# Design review: a helical minibinder against RuvC

A leucine on a helix of the target lay at the heart of this site, touched by every helix of the starting binder. The target was the crossover junction endodeoxyribonuclease RuvC from Candidatus Paceibacterota, and the binder was a 64-residue, three-helix design. All structures and outcomes here came from computational prediction, and nothing was measured in a laboratory.

Target sequence: MTTIIAIDPGYDRLGWTVVTVDQRKLQLLAYDCIITDRTHNLVQRMSAITAELTALIEQYRPDELAIETLFFARNTTTALKVSEIRGAVIATAIAHNIAVAQYNPMTIKQSVTGHGKADKRGVSKMLRLLFPEIGQVAHDDTMDAIAVAVTHALTAHQIQL

Starting binder: SEERERRTQRFLEVQFAFVAAQMSDEERARYIAEARRTLAELEREGLGGSPLARAIRKLLARNQ

A model of the two together, with the target as the first chain:
Amino acid sequence: MTTIIAIDPGYDRLGWTVVTVDQRKLQLLAYDCIITDRTHNLVQRMSAITAELTALIEQYRPDELAIETLFFARNTTTALKVSEIRGAVIATAIAHNIAVAQYNPMTIKQSVTGHGKADKRGVSKMLRLLFPEIGQVAHDDTMDAIAVAVTHALTAHQIQL
Amino acid sequence: SEERERRTQRFLEVQFAFVAAQMSDEERARYIAEARRTLAELEREGLGGSPLARAIRKLLARNQ
């Protein structure tokens, strides 16, 4: 059995999920979104995110962390901030001896729907077939993190027999 | 590639069967209805040959 934590990194919101893979069977253990304080600067937000991520690592003892790779058409202020938060997440995982895997958005969409250009609605429908226990989520970032987890399970764990 | 698609299809087939097997008859009927709607949407979008669509068809065939 392998425990995976998956992250959709962001400045205001960071989606996360914890799943287990056992003999190609994927179970959803937990999911939510870390919401940072709108009055906090980047360093304060990173501090809050890393504290919450460390608590999740201590609670669930994940073997692997999966995270979305950033694609930027332009170097924006928001893109730079998200990149720094992403770096803090990866560094935290490394400090806890957790293996890190990265996936681009096209790979995630193709893995979940079979088409790299599928819209977010198609991804959400597939995820709800995999995990019908998913109720209402306040933020799409949570569903995005679950998509990262599924992509990692498909990529890294399909041939565990 | 084709091999990646085959692996994805097999994974989804196993997952959908695993999920359906844990449901009550009432829950499973709702699940199958949702899966059928999803397949119809995929077909309208030209994705009827996709791994997801193929895995859904297997699920529907086993739960007639």

That leucine, target L129, formed a hydrophobic patch with M126, L130 and P132, bordered by K125. The binder's first helix also reached target residues R24 to Q27, L154 and Q158. Each step mutated the parent sequence, meaning the best design up to that point.

## Step 1: R7→N and V19→F

In binder helix 1, R7 rested against target Q158 and V19 against target P132. Changing them to asparagine and phenylalanine gave a variant that scored far below the parent sequence, with no reliable binding pose. Asparagine may have been too short or phenylalanine too bulky, but their effects could not be separated.

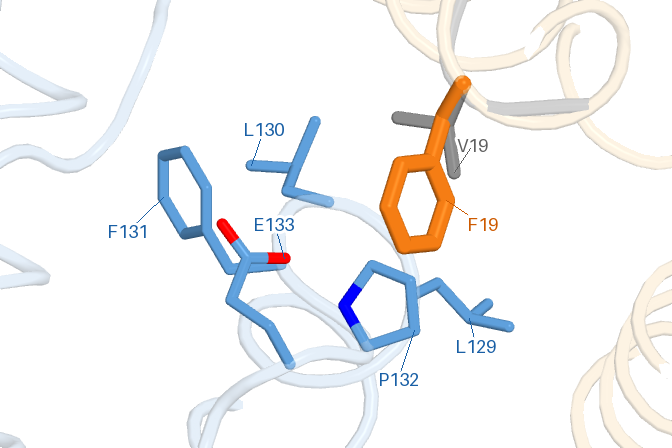
V19→F overlaid on the parent pose, with the old side chain gray, the new one orange and target L129 to E133 blue. Throughout, dashed lines are the polar contacts of just the one model drawn; some don't hold up in repeat predictions, and the text doesn't count them.

## Step 2: F16→W and T38→V

Binder F16, in helix 1, contacted target L129 and L130, while T38, in helix 2, met target K125 and L129. Together the mutations were predicted to diminish binding sharply. The binder could no longer be placed with confidence. The larger ring may have crowded the leucines, although the loss of threonine's hydroxyl could also have mattered.

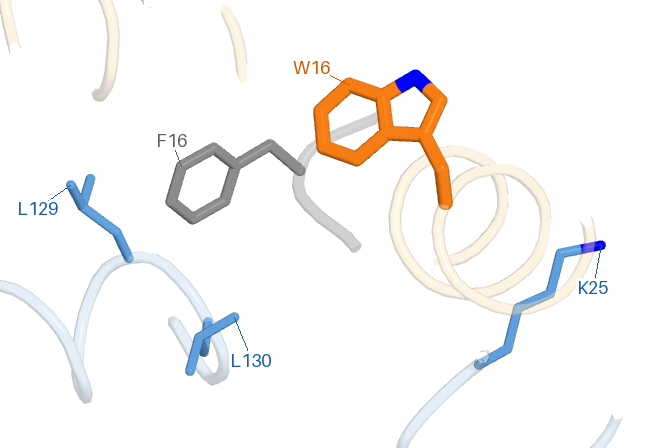
F16→W overlaid on the parent pose, beside target K25, L129 and L130.

## Step 3: F18→T and Y31→V

F18 in binder helix 1 lay against target K25 and Q27. Y31 in helix 2 touched target L129 and P132 and hydrogen-bonded to the L129 backbone. Replacing both rings was computed to be highly unfavorable, and no dependable pose emerged. Valine cannot supply tyrosine's hydrogen bond, and both replacements are short, β-branched residues less suited to helices, so either could have contributed.

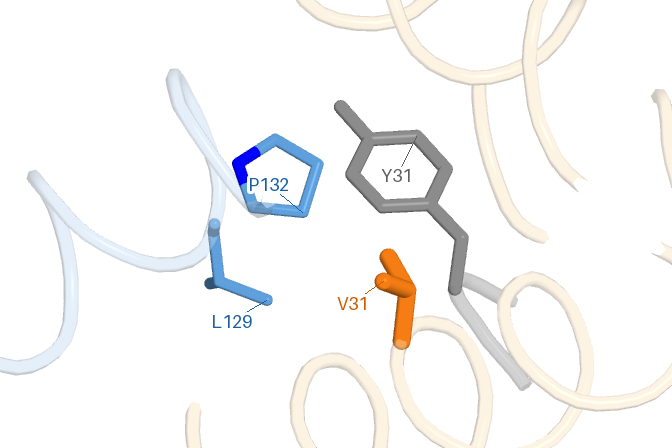
Y31→V beside target L129 and P132.

## Step 4: L52→W

L52, in binder helix 3, leaned on target M126. With tryptophan there, the design scored far above the parent sequence and took its place.

W52 hydrogen-bonded to the backbone of target S111 and V112 and nestled against V112, T113, M126 and L130. The indole probably helped by combining a broad nonpolar face with an NH donor, which leucine's side chain lacks. Elsewhere, binder F11 and V14 gained contact with target R24, and Q15 bonded to the target L130 backbone, while binder L12 lost its packing against target M126 and L130.

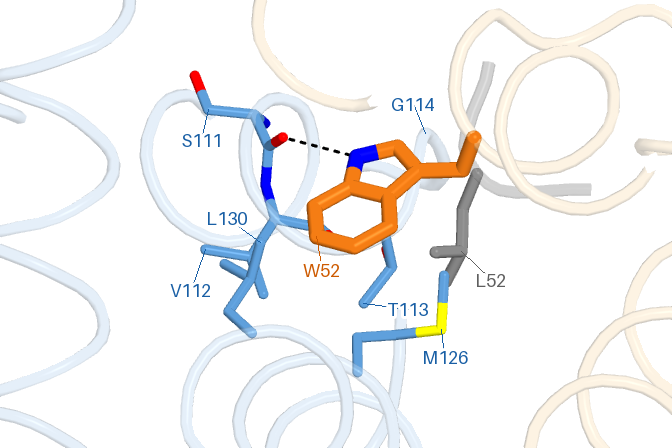
L52→W among target S111 to G114, M126 and L130.

## Step 5: F16→R and I56→L

Binder F16 and I56 converged on target L129 from helices 1 and 3. A large loss of binding was predicted when they became arginine and leucine, and the pose became uncertain. Putting a charge against a hydrophobic patch seemed the likelier cause, though the conservative I56→L was never tested alone.

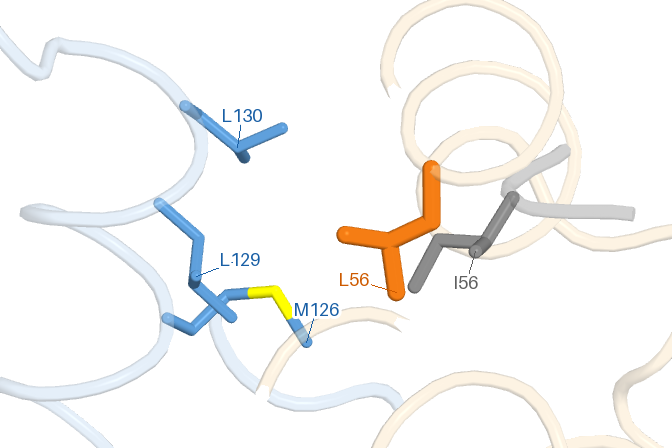
I56→L near target M126, L129 and L130.

## Step 6: A35→G

A35, in binder helix 2, only grazed target L129. The glycine variant scored below the parent sequence. Its contact with L129 remained marginal, so the interface offered little explanation. Glycine's flexibility may instead have destabilized the helix.

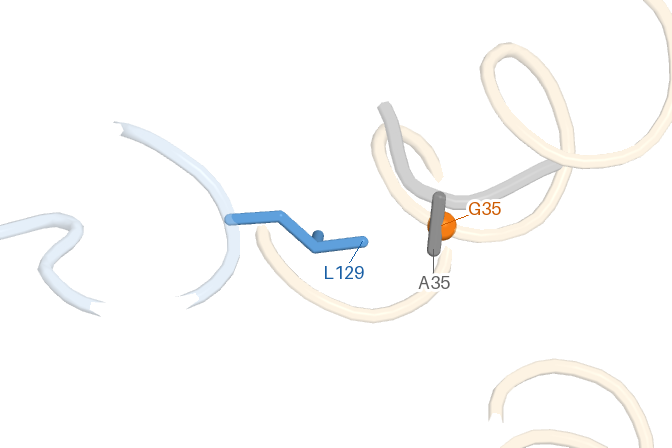
A35→G next to target L129.

## Step 7: Q15→E

Q15 in binder helix 1 touched target L26 and L130 and hydrogen-bonded to the backbone of each. Glutamate was computed to be strongly unfavorable, leaving no trustworthy pose. It keeps glutamine's shape but exchanges the amide donor for a negative charge, probably a poor match for backbone carbonyls in partly buried surroundings.

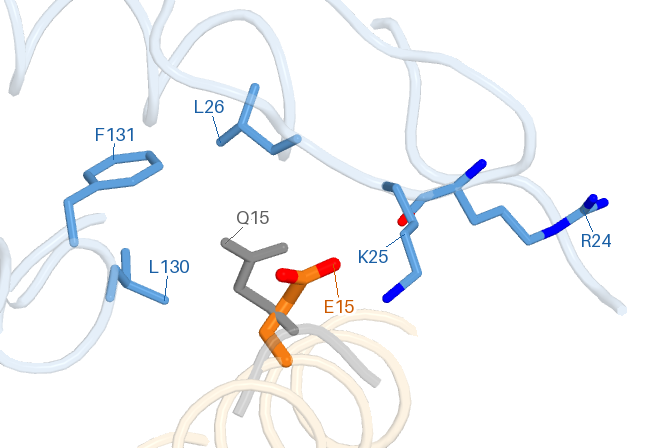
Q15→E with target R24 to L26, L130 and F131.

## Step 8: Q15→N, F18→Q, E41→D and L47→A

Binder Q15 bridged target L26 and L130, and F18 covered target K25 and Q27. In helix 2, E41 formed a salt bridge with target K125, while loop residue L47 touched target H115. The combination was predicted to boost binding and became the parent sequence.

N15 bonded to the backbone of target R24 and L26. Q18 still met target K25, D41 retained the salt bridge, and A47 stayed against H115. Binder E45 gained a hydrogen bond to target H115 and S50 reached target G114, whereas Y31 left target P132 and E34 lost a salt bridge to K125. Smaller side chains may have allowed a closer fit while preserving key polar chemistry, but no single mutation could be credited.

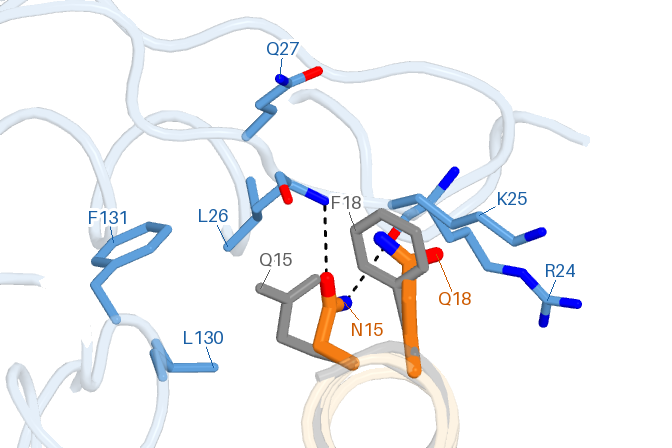
Q15→N and F18→Q beside target R24 to Q27, L130 and F131.

## Step 9: A35→V

Binder A35, still at the fringe of target L129, was changed to valine. The result scored about level with the parent sequence and was not kept. V35 hardly reached L129 either; binder Q18 gained a bond to the target L26 backbone, and I56 lost contact with L129. Taken with the glycine result, this suggested that position 35 mattered more for supporting the helix than for gripping the target.

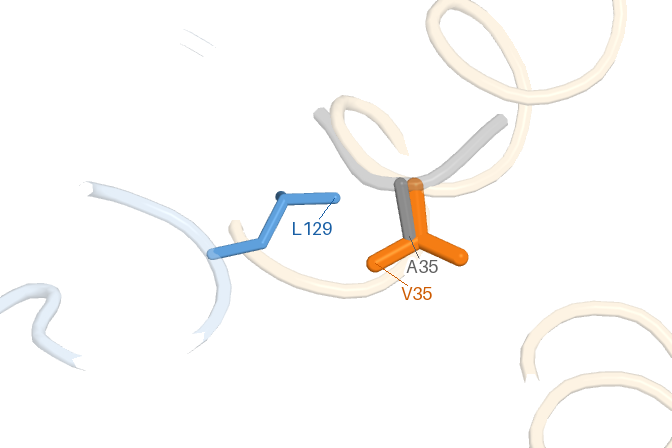
A35→V next to target L129.

## Step 10: E34→Y

E34, in binder helix 2, had only a glancing contact with target K125. Tyrosine was computed to be roughly neutral, so glutamate stayed. Y34 nevertheless bonded to the target K125 backbone and lay across K125, R128 and L129. Binder Y31 regained target P132, while S50 lost target G114. The contacts did not explain why this richer interface brought no gain.

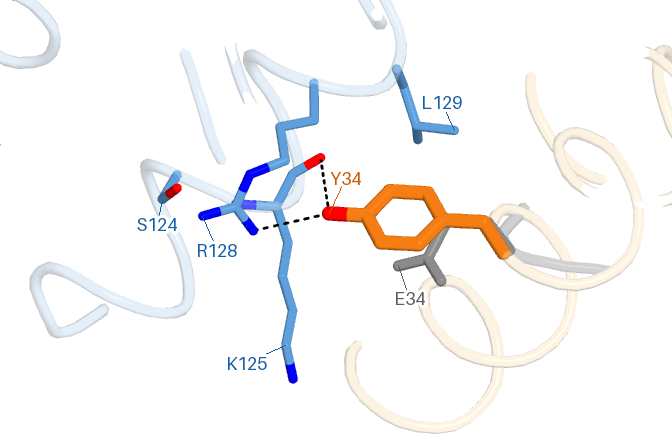
E34→Y with target S124, K125, R128 and L129.

## Step 11: N15→Q and W52→L

Both mutations restored starting residues. Binder N15 had bonded to the backbone of target R24 and L26, and W52 to that of target S111 and V112. The double reversion scored far below the parent sequence.

The pose shifted and those hydrogen bonds disappeared, leaving Q15 against target L130 and L52 against target T113 and M126. Binder F11 also traded target R24 for I159. Given step 4, losing the indole probably accounted for much of the drop, though position 15 may have shared in it.

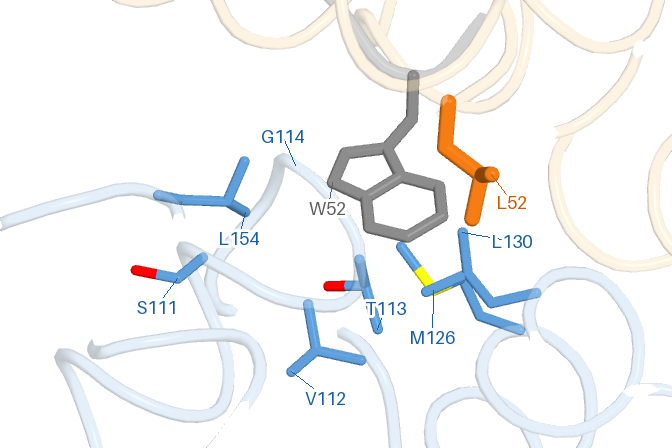
W52→L among target S111 to G114, M126, L130 and L154.

## Step 12: L12→V, Q18→L, R37→Y and W52→Y

Binder L12 skimmed target L130 and L154, Q18 met target K25, and R37 in helix 2 brushed target K125. W52 sat among target V112, T113, M126 and L130. This set was predicted to diminish binding severely and yielded no convincing pose. Tyrosine may have failed to reproduce the indole's shape and donor geometry, but the accompanying mutations left that unproven.

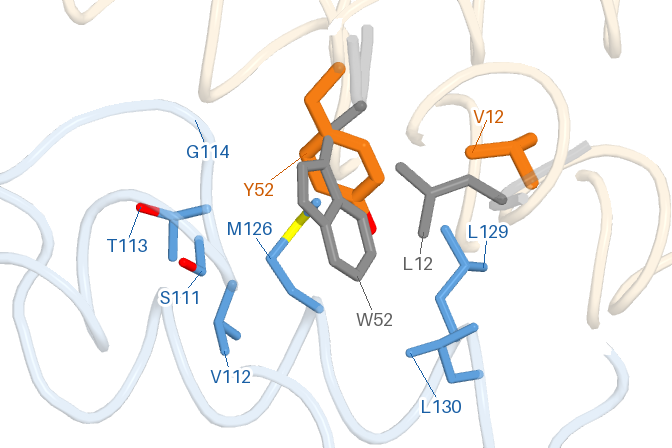
W52→Y and L12→V overlaid on the parent pose, with target S111 to G114, M126, L129 and L130.

## Step 13: R7→L and T38→A

R7 in binder helix 1 contacted target Q158, and T38 in helix 2 now lay against target M126. The pair was computed to be favorable, and both mutations were carried forward.

L7 touched target I159 as well as Q158, and A38 met target K125 and M126. Leucine may have suited the nonpolar I159, while alanine may have stabilized its helix and eased a tight approach. Neither effect was isolated.

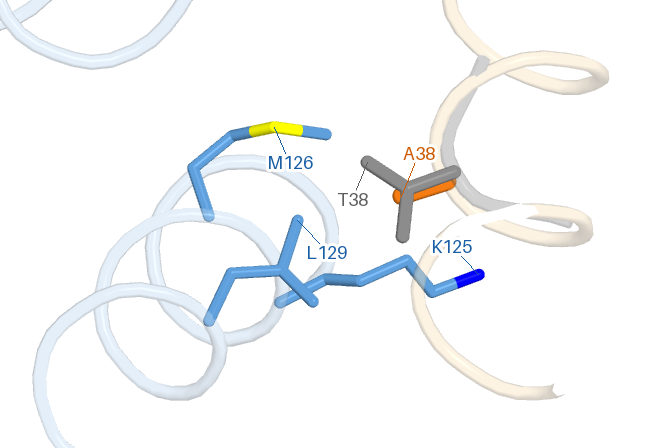
T38→A beside target K125, M126 and L129.

## Step 14: R4→T and R10→W

Early in binder helix 1, R4 lightly touched target T155 and Q158, and R10 sat near the similarly charged target R24. Predicted binding was essentially unchanged by the mutations, and the parent sequence stood. T4 grazed Q158, and W10 rested on R24. Replacing a like-charge pairing with packing may have counted for little at this edge, or R4→T may have offset it.

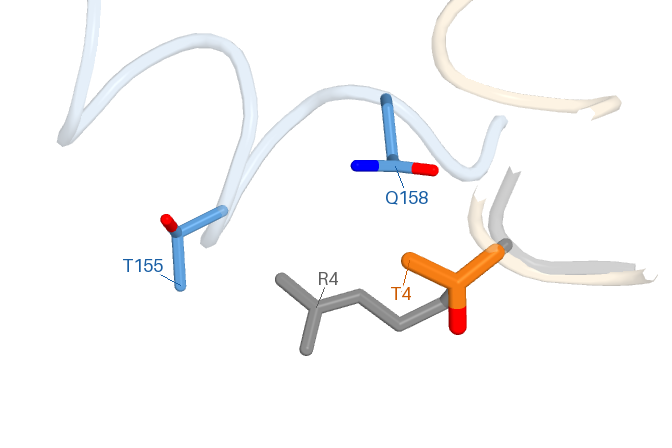
R4→T near target T155 and Q158.

## Step 15: Y31→R

Binder Y31 still lay against target L129 and bonded to its backbone. Arginine scored far below the parent sequence, with no well-defined pose. Although arginine can donate hydrogen bonds, its flexible, charged side chain probably could not replace a rigid ring on this nonpolar surface. That reading also fitted step 3, where the ring was removed as well.

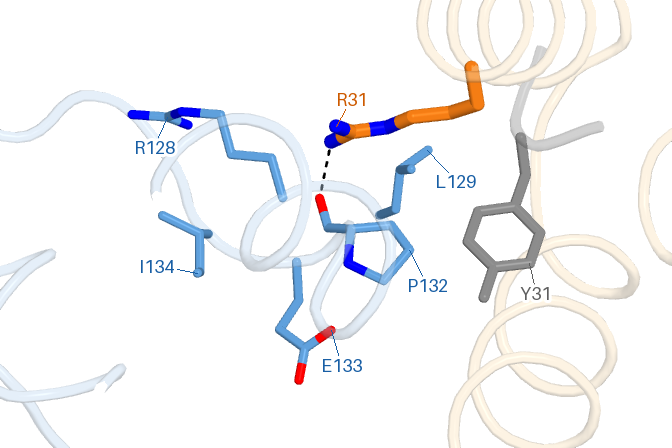
Y31→R with target R128, L129 and P132 to I134.

## Step 16: R4→K, F11→L, A38→R and A47→F

Binder R4 lay at the margin of target T155 and Q158, while F11 sat among target R24, L26, L154 and Q158. A38 faced target K125 and M126, and A47 touched target H115. The combination was computed to be very unfavorable, and the complex could not be modelled reliably. Leucine may have underfilled the space left by F11, arginine may have repelled K125, or phenylalanine may have crowded H115.

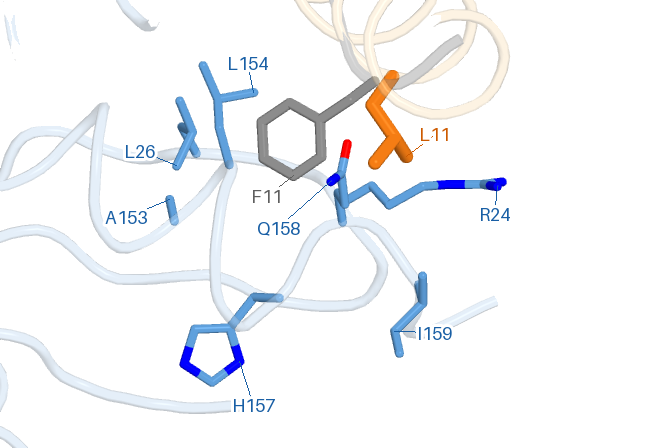
F11→L overlaid on the parent pose, with target residues including R24, L26, L154 and Q158.

## The final design

The best design came from step 13 and scored far above the start, with a confidently predicted interface. It carried R7→L, Q15→N, F18→Q, T38→A, E41→D, L47→A and L52→W.

Final binder: SEERERLTQRFLEVNFAQVAAQMSDEERARYIAEARRALADLEREGAGGSPWARAIRKLLARNQ

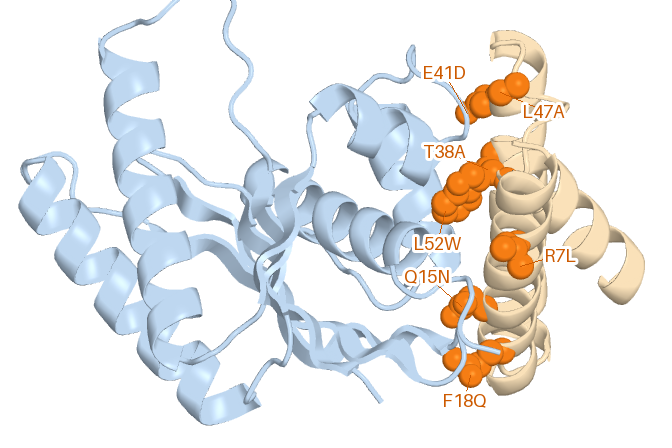
The final complex, with the target pale blue, the binder pale orange and side chains that differ from the start as orange spheres.

## What this target wanted from a binder

The predictions favored side chains that combined close packing with hydrogen bonds to the target's backbone. Single mutations gave the clearest support for tryptophan at binder position 52, reaching target S111 and V112, and tyrosine at 31, against target L129. Position 15 favored a neutral amide beside target L26, with asparagine in the best design.

Around them, the best model kept binder F11 against target L26 and L154, F16 and I56 on target L129, and V19 on target P132, although these were only ever varied in combination. Also on joint evidence, the predictions favored leucine at binder position 7 and alanine at 38 and 47, with an acid retained at 41 opposite target K125.

The predictions argued against glutamate at binder position 15, arginine at 31, glycine at 35 and, less directly, charge at 16 or bulk at 38. Extra aromatic contacts from positions 10 and 34 brought no computed gain, so preserving the backbone hydrogen bonds of positions 15, 31 and 52 appeared more valuable than enlarging the rim.